Client: The target is a DUF2914 domain-containing protein from a Gemmatimonadota bacterium: MSRALVPILVFATGLASPLGAQEKPVTVDIAVARSVVDRMPVDTASAFPADVGQVACWTAVTGAAGTTIQHVWIQGENEYPVSLNVGGSPWRTWSTKSIPPEWAGEWRVEVRDVAGTVLATARFTVGS

The starting nanobody, numbered sequentially rather than by an antibody scheme, is: QVQLVESGGGLVQAGGSLRLSCAASGRTESILFMGWFRQAPGKERDIVAAIEWSSGKAYYADSVKGRFTISRDNAKNTVYLQMNSLKPEDTAVYYCNALVRPPGGNLLVQSWGQGTQVTVSS

Here is the predicted structure of the unmutated complex.
């Protein structure tokens, strides 16, 4: 069943070599929350009620200035990528996903670099 | 892993002031944010103010800007909320919160204090 998807992107723009920022290990702190307010994740959790409506993925990225990362929202075989530029170190950035009750179930967000390497993962449920 | 102990709540007349404190203990080096949330009867819990630990940058809800000030004392791992010009609508249970990096992981977790009641009488 196809549904309208309305991801909300928070942008930092720019292109950089994926390997040029790797003198130090890239680290990603990740949280899943009901919302982001004033650049903070609010009501972080790993389980949300079916009527949550929208979930946010908040990340703080260190060691990857001038690169791009993706927040990849995943349920089963379905992937919903959001590209985000990393403009500094540390860099805070987030994305949101509308999740109607019909999409209840197990979800995860993978944070990937441009090479597809998974830097961090957060799992969560929406349901019932 | 991080324990939070709040103090400073009470009853105050409208226009008055209170100062809340929240001391963190345990793995305090793993704290990324500390802040205050509040919950009034019949309402959802809302952010009041927060401070990013590494930078000292503070964030405020619009309803409290200009009246409330969040500050920190790094040596004591303590955050404060100075509440001035209090109004009856500020009546709520105030909760200290910390957003913390767990050992060996990237997924941040919240720690909450027990809550402290603030009652503003008209």
């Amino acid at each position: 069943m196809s549904r309208a998807l309305v991801p909300i992107l928070v942008f930092a723009t720019g292109l950089a070599s994926p390997l040029g920022a790797q003198e130090k290990p890239v680290t990603v702190d990740i949280a899943v929350a009901r919302s982001v307010v004033d650049r903070m994740p609010v009501d972080t959790a790993s389980a949300f009620p079916a009527d949550v409506g929208q979930v946010a993925c908040w990340t703080a990225v260190t060691g990857a200035a001038g690169t791009t990362i993706q927040h990849v929202w995943i349920q089963g075989e379905n992937e919903y990528p959001v590209s985000l530029n990393v403009g500094g170190s540390p860099w805070r950035t987030w994305s949101t996903k509308s999740i109607p009750p019909e999409w209840a179930g197990e979800w995860r967000v993978e944070v990937r670099d441009v090479a597809g390497t998974v830097l961090a993962t957060a799992r969560f449920t929406v349901g019932s | 892993q991080v324990q939070l102990v709040e103090s400073g709540g009470g009853l105050v007349q409208a226009g008055g002031s209170l100062r809340l404190s929240c001391a963190a203990s345990g793995r305090t080096e793993s704290i990324l944010f500390m802040g205050w949330f509040r919950q009034a009867p019949g309402k959802e819990r809302d952010i009041v103010a927060a401070i990013e630990w590494s930078s000292g940058k503070a964030y405020y809800a619009d309803s409290v800007k200009g009246r409330f000030t969040i500050s920190r004392d790094n040596a004591k791992n303590t955050v404060y909320l100075q509440m001035n010009s209090l109004k009856p609508e500020d009546t709520a249970v105030y909760y200290c919160n910390a957003l913390v990096r767990p050992p060996g992981g990237n997924l941040l977790v919240q720690s909450w204090g027990q809550g402290t009641q603030v009652t503003v009488s008209s």

Consultant: All structures and binding effects here are computed, not measured.

Client: Will the target be bound less tightly with isoleucine in place of the binder's Ala50 and arginine in place of Leu99?

Consultant: Yes, far less tightly, by prediction. Ala50 rests on target Met40 and Leu99 on target Pro41, but the mutant has no reliable placement. Added bulk or charge may suit this nonpolar patch poorly.

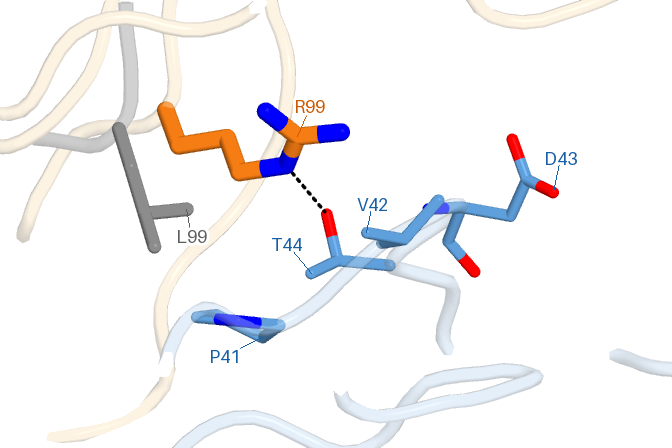
Arginine in place of Leu99 near target Pro41 to Thr44, with the old side chain gray, the new orange and target residues blue. Dashes in these pictures mark polar contacts in a single prediction; the text counts only contacts that most of the models share.

Client: What happens to binding with isoleucine in place of Leu108?

Consultant: Predicted binding decreases. Both side chains lie against target Asp29 and Trp58, and the backbone hydrogen bond to target Ile30 survives. Contacts change elsewhere, with binder Phe33 trading target Trp58 for Arg92, so the different branching may disturb neighboring packing.

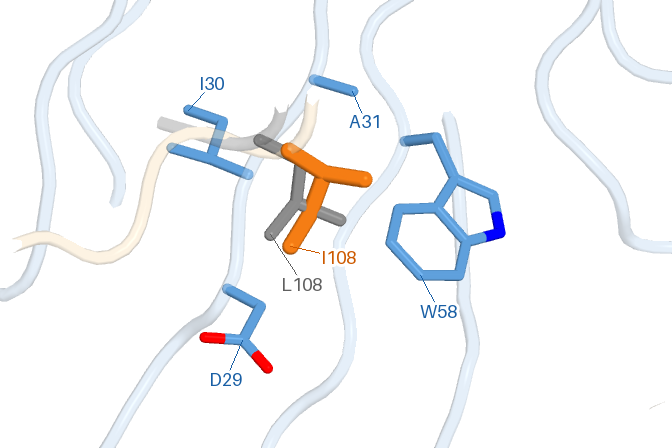
Isoleucine in place of Leu108, with target Asp29, Ile30, Ala31 and Trp58.

Client: Would aspartate in place of Glu52 and glycine in place of Asn106 make a stronger or weaker candidate?

Consultant: Stronger, the predictions suggest, and this becomes the parent sequence. The shorter Asp52 keeps the salt bridge to target Arg92. Gly106 gives up asparagine's hydrogen bonds to target Val28 and Ile30, while binder Leu32 and Leu107 gain contacts with target Trp58 and Ala31, respectively. Neither mutation can be credited alone.

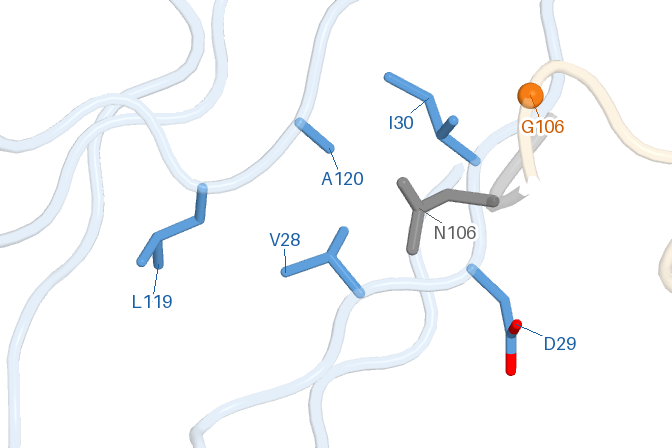
Glycine in place of Asn106, with target Val28, Asp29 and Ile30.

Client: Is alanine in place of Leu99, with glutamine in place of Leu108, harmful or helpful to the complex?

Consultant: Very harmful, as modelled. Ala99 no longer reaches target Pro41. Gln108 keeps the backbone bond to target Ile30 but loses leucine's packing against Asp29 and Trp58, and the binder shifts. Losing nonpolar surface is a plausible cause.

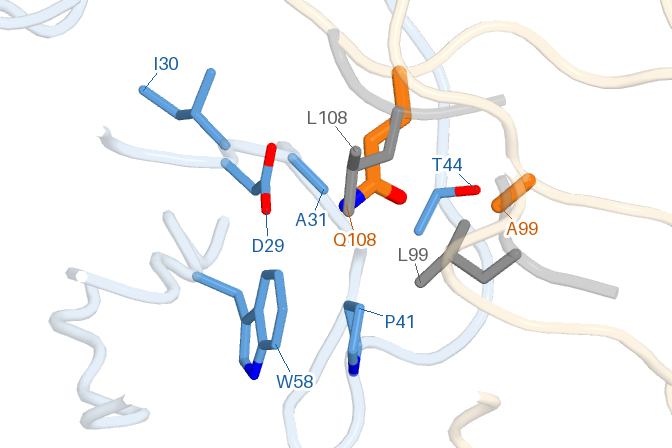
Glutamine in place of Leu108 and alanine in place of Leu99, with target Ile30, Pro41 and Trp58.

Client: Will binding be looser with histidine in place of both Leu32 and Gln110?

Consultant: No, it is predicted to be about equally tight. His32 keeps leucine's contacts with target Asp29 and Trp58 and adds hydrogen bonds to Asp29 and Arg92. His110, like glutamine, bonds to target Thr44. The new bonds may only repay the cost of displacing water. The parent sequence stays.

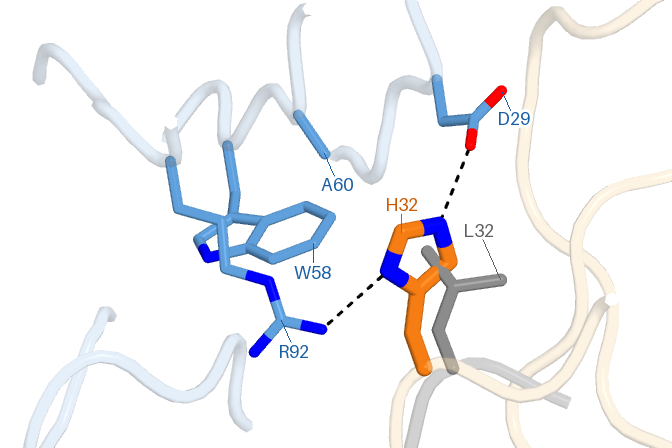
Histidine in place of Leu32, with target Asp29, Trp58 and Arg92.

Client: Suppose I introduce phenylalanine in place of Gly106 and tyrosine in place of Leu108. What happens?

Consultant: Computed binding falls sharply, and no dependable pose emerges. In the parent sequence, Gly106 grazes target Ile30 and Leu108 fits against target Asp29, Ile30, Ala31 and Trp58. Two aromatic rings may crowd that strand.

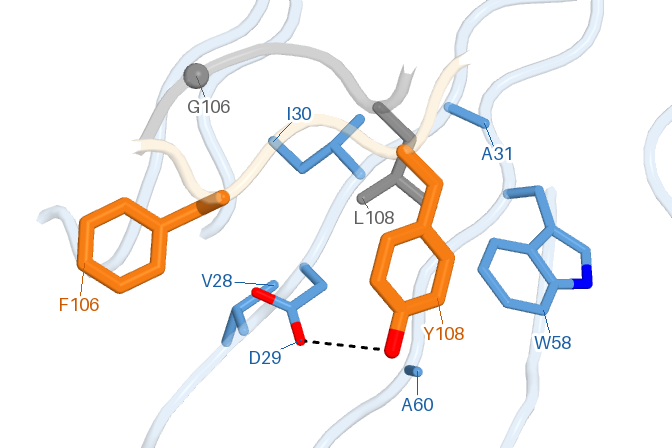
Tyrosine in place of Leu108 and phenylalanine in place of Gly106, with target Val28 to Ala31 and Trp58.

Client: Is a mutant with aspartate in place of Leu99 and proline in place of Arg101 stronger or weaker?

Consultant: Much weaker by prediction, with its placement uncertain. Proline cannot reproduce arginine's salt bridge to target Asp29, and aspartate puts a charge where leucine meets target Pro41. Either could be responsible.

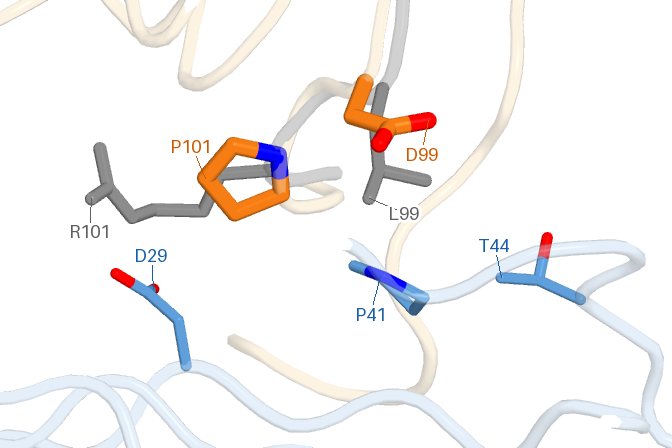
Aspartate in place of Leu99 and proline in place of Arg101, overlaid on the parent's pose, with target Asp29, Pro41 and Thr44.

Client: Does serine in place of Asp52, with phenylalanine in place of Leu108, harm or help?

Consultant: It greatly harms predicted binding, leaving no convincing complex. Serine lacks the charge that pairs with target Arg92, and phenylalanine may be too large for leucine's spot beside target Trp58.

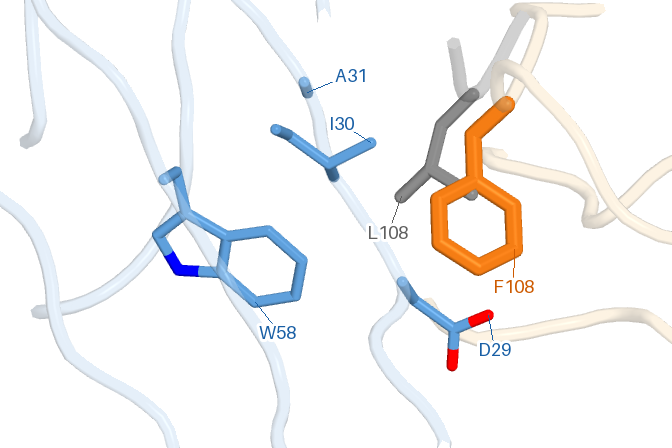
Phenylalanine in place of Leu108, overlaid on the parent's pose, with target Asp29 to Ala31 and Trp58.

Client: Will the target be held less tightly with glycine in place of Lys57 and isoleucine in place of Leu99?

Consultant: No, more tightly, as computed, so both join the parent sequence. Lys57 sits near target Arg39, and glycine may relieve repulsion between their positive charges. Ile99 only brushes target Pro41, where leucine packs. The binder also shifts: its Tyr59 moves from target Asp38 to Val37 and Val42, and its Gly106 gains a backbone bond to target Ile30. Each mutation's share is unknown.

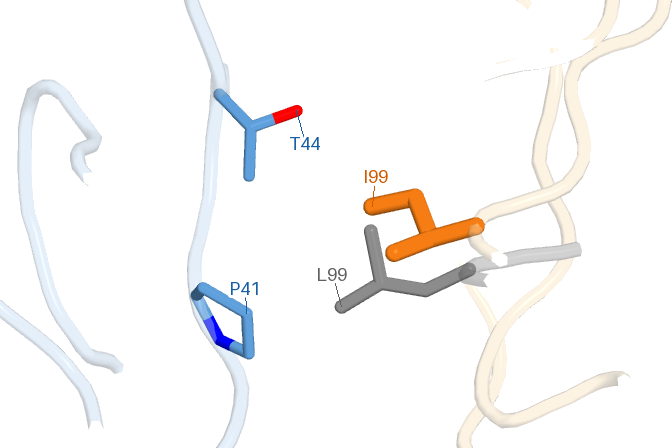
Isoleucine in place of Leu99, with target Pro41 and Thr44.

Client: What does methionine in place of Ile51 do to binding?

Consultant: Binding is expected to decrease. Either residue hardly reaches target Met40, so the effect looks indirect: binder Gly106 loses its backbone bond to target Ile30, and binder Tyr59 trades target Val42 for Met40.

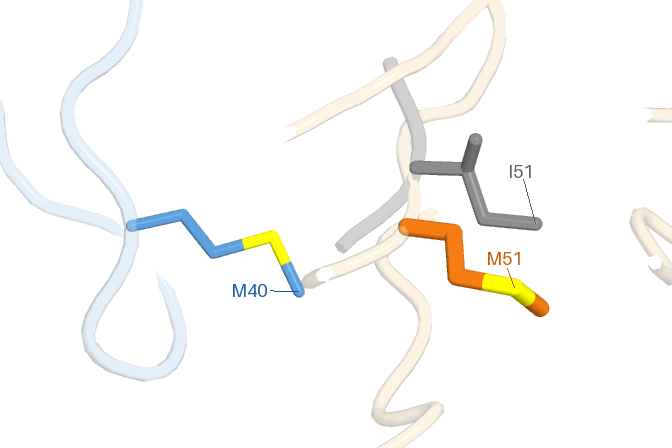
Methionine in place of Ile51, with target Met40.

Client: Would tyrosine in place of Phe33 and histidine in place of Gly106 give a stronger or weaker binder?

Consultant: Far weaker, in the predictions. Tyr33 retains packing on target Met40, Pro41 and Trp58 and now hydrogen-bonds to Arg92. His106 still bonds to target Val28 and Ile30, though no longer backbone to backbone with Val28. These modest changes do not explain so large a loss.

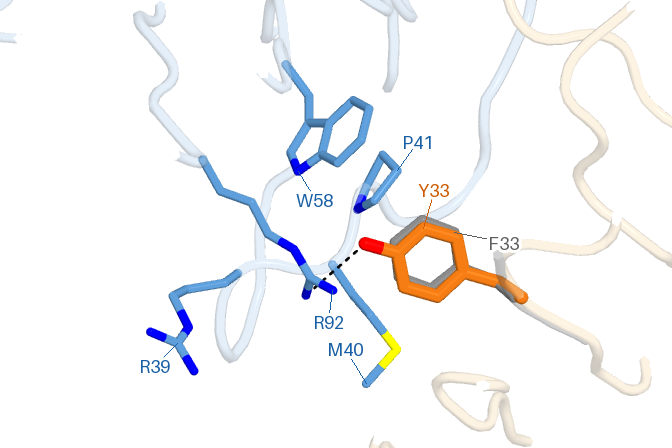
Tyrosine in place of Phe33, with target Met40, Pro41, Trp58 and Arg92.

Client: Is glutamine in place of Pro102 harmful or helpful?

Consultant: Helpful, as modelled, and it enters the parent sequence. Proline makes no lasting contact and glutamine only skims target Asp29, so contacts explain little. Removing proline's backbone constraint may let the binder's CDR3 loop settle better.

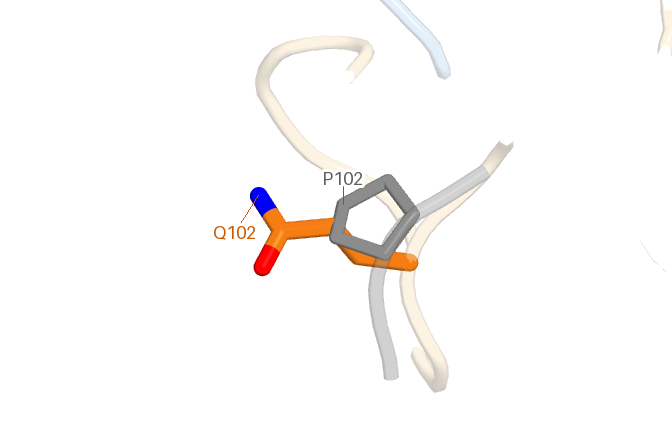
Glutamine in place of Pro102, with no target residue near enough to draw.

Client: Will binding loosen with alanine in place of Leu107 and phenylalanine in place of Leu108?

Consultant: Yes, predicted binding is far looser, without a trustworthy pose. Alanine removes most of the side chain that covers target Ile30 and Ala122. A ring at binder position 108 may again fit poorly beside target Trp58, though it is not tested alone.

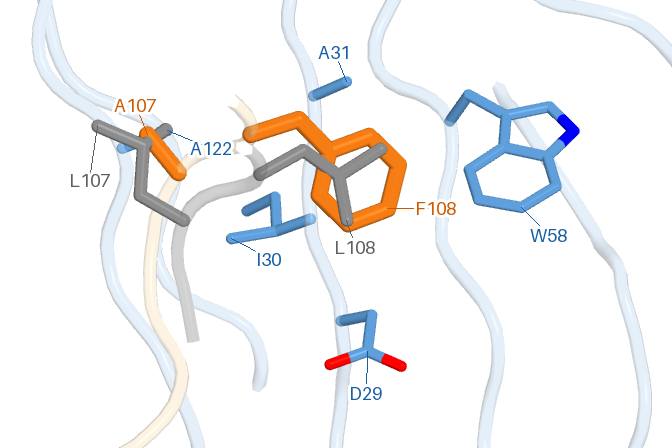
Phenylalanine in place of Leu108 and alanine in place of Leu107, with target Ile30, Trp58 and Ala122.

Client: What if I introduce methionine in place of Leu32 and aspartate in place of Ala50?

Consultant: Modelled binding drops steeply, and the binder sits differently. Its residue 32 moves from target Trp58 to Asp29. Ala50 lies at the edge of target Met40, whereas Asp50 pairs with target Arg92. A new salt bridge in a different pose need not mean a better interface.

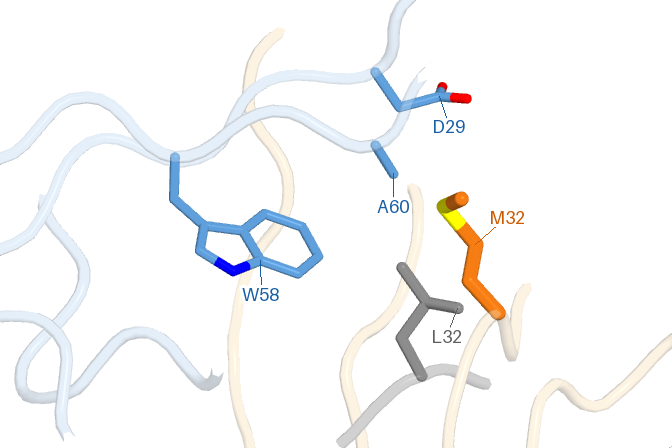
Methionine in place of Leu32, with target Asp29, Trp58 and Ala60.

Client: Does tyrosine in place of Ile99 make a stronger or weaker candidate?

Consultant: Weaker, by prediction. Tyrosine packs against and hydrogen-bonds to target Thr44, which isoleucine scarcely meets. But binder Arg101 loses its salt bridge to target Asp29, and binder Gln110 its bond to Thr44's backbone. The ring may displace more valuable contacts.

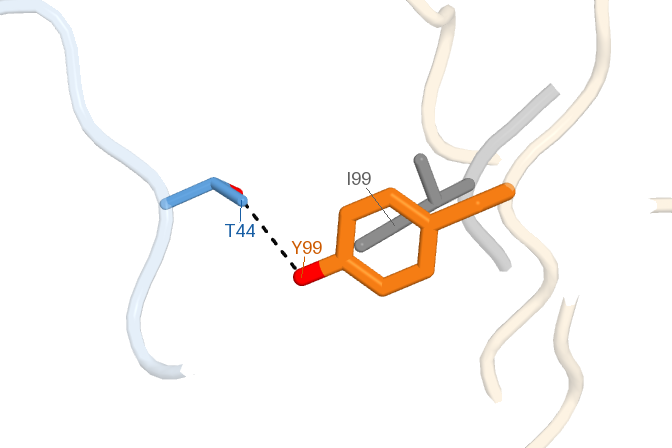
Tyrosine in place of Ile99, with target Thr44.

Client: Would isoleucine in place of Gly106 help or harm the complex?

Consultant: It is predicted to do great harm. Glycine's backbone bonds to target Val28 and Ile30 give way to packing on Ile30 and Ala120. A branched side chain probably hinders the close backbone pairing that glycine allows.

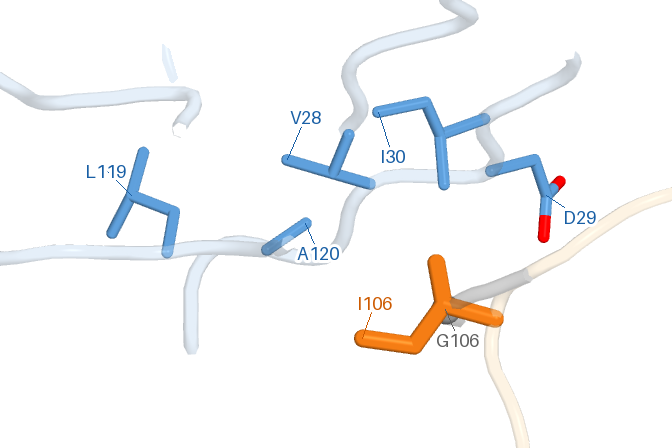
Isoleucine in place of Gly106, with target Val28, Ile30 and Ala120.

Client: Will the target be bound less tightly with isoleucine in place of Phe33 and phenylalanine in place of Tyr59?

Consultant: Yes, less tightly, as computed. Ile33 holds target Met40 and Pro41 but loses Trp58 and Arg92, while Phe59 keeps tyrosine's contacts with target Val37 and Val42. That points toward position 33 without isolating it.

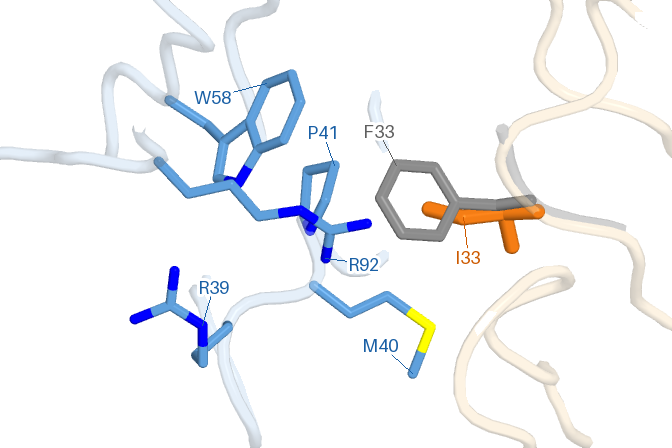
Isoleucine in place of Phe33, with target Met40, Pro41, Trp58 and Arg92.

Client: Which design comes out best overall?

Consultant: The one carrying Asp52, Gly57, Ile99, Gln102 and Gly106, predicted to bind far better than the start: QVQLVESGGGLVQAGGSLRLSCAASGRTESILFMGWFRQAPGKERDIVAAIDWSSGGAYYADSVKGRFTISRDNAKNTVYLQMNSLKPEDTAVYYCNAIVRQPGGGLLVQSWGQGTQVTVSS

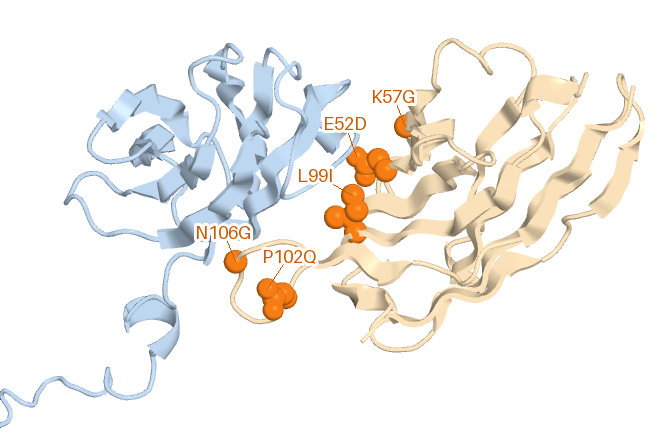
The final complex, with the target pale blue, the binder pale orange and side chains that differ from the start as orange spheres.

Client: What does this target want from a binder?

Consultant: The predictions favor a CDR3 that pairs its backbone with target Val28 and Ile30, with glycine at binder position 106 and leucines at 107 and 108. They also favor binder Phe33 spanning target Met40, Pro41 and Trp58, and an aromatic ring at binder position 59 over target Val37 and Val42. Around this packing, binder Asp52 and Arg101 offer opposite charges to target Arg92 and Asp29, and binder Gln110 hydrogen-bonds to target Thr44.

On the binder, they favor glutamine over proline at 102 and disfavor isoleucine at 106 or 108, tyrosine at 99 and methionine at 51. Paired mutations suggest, less firmly, avoiding rings at 106 and 108, charges at 50 and 99, and a positive charge at 57 beside target Arg39.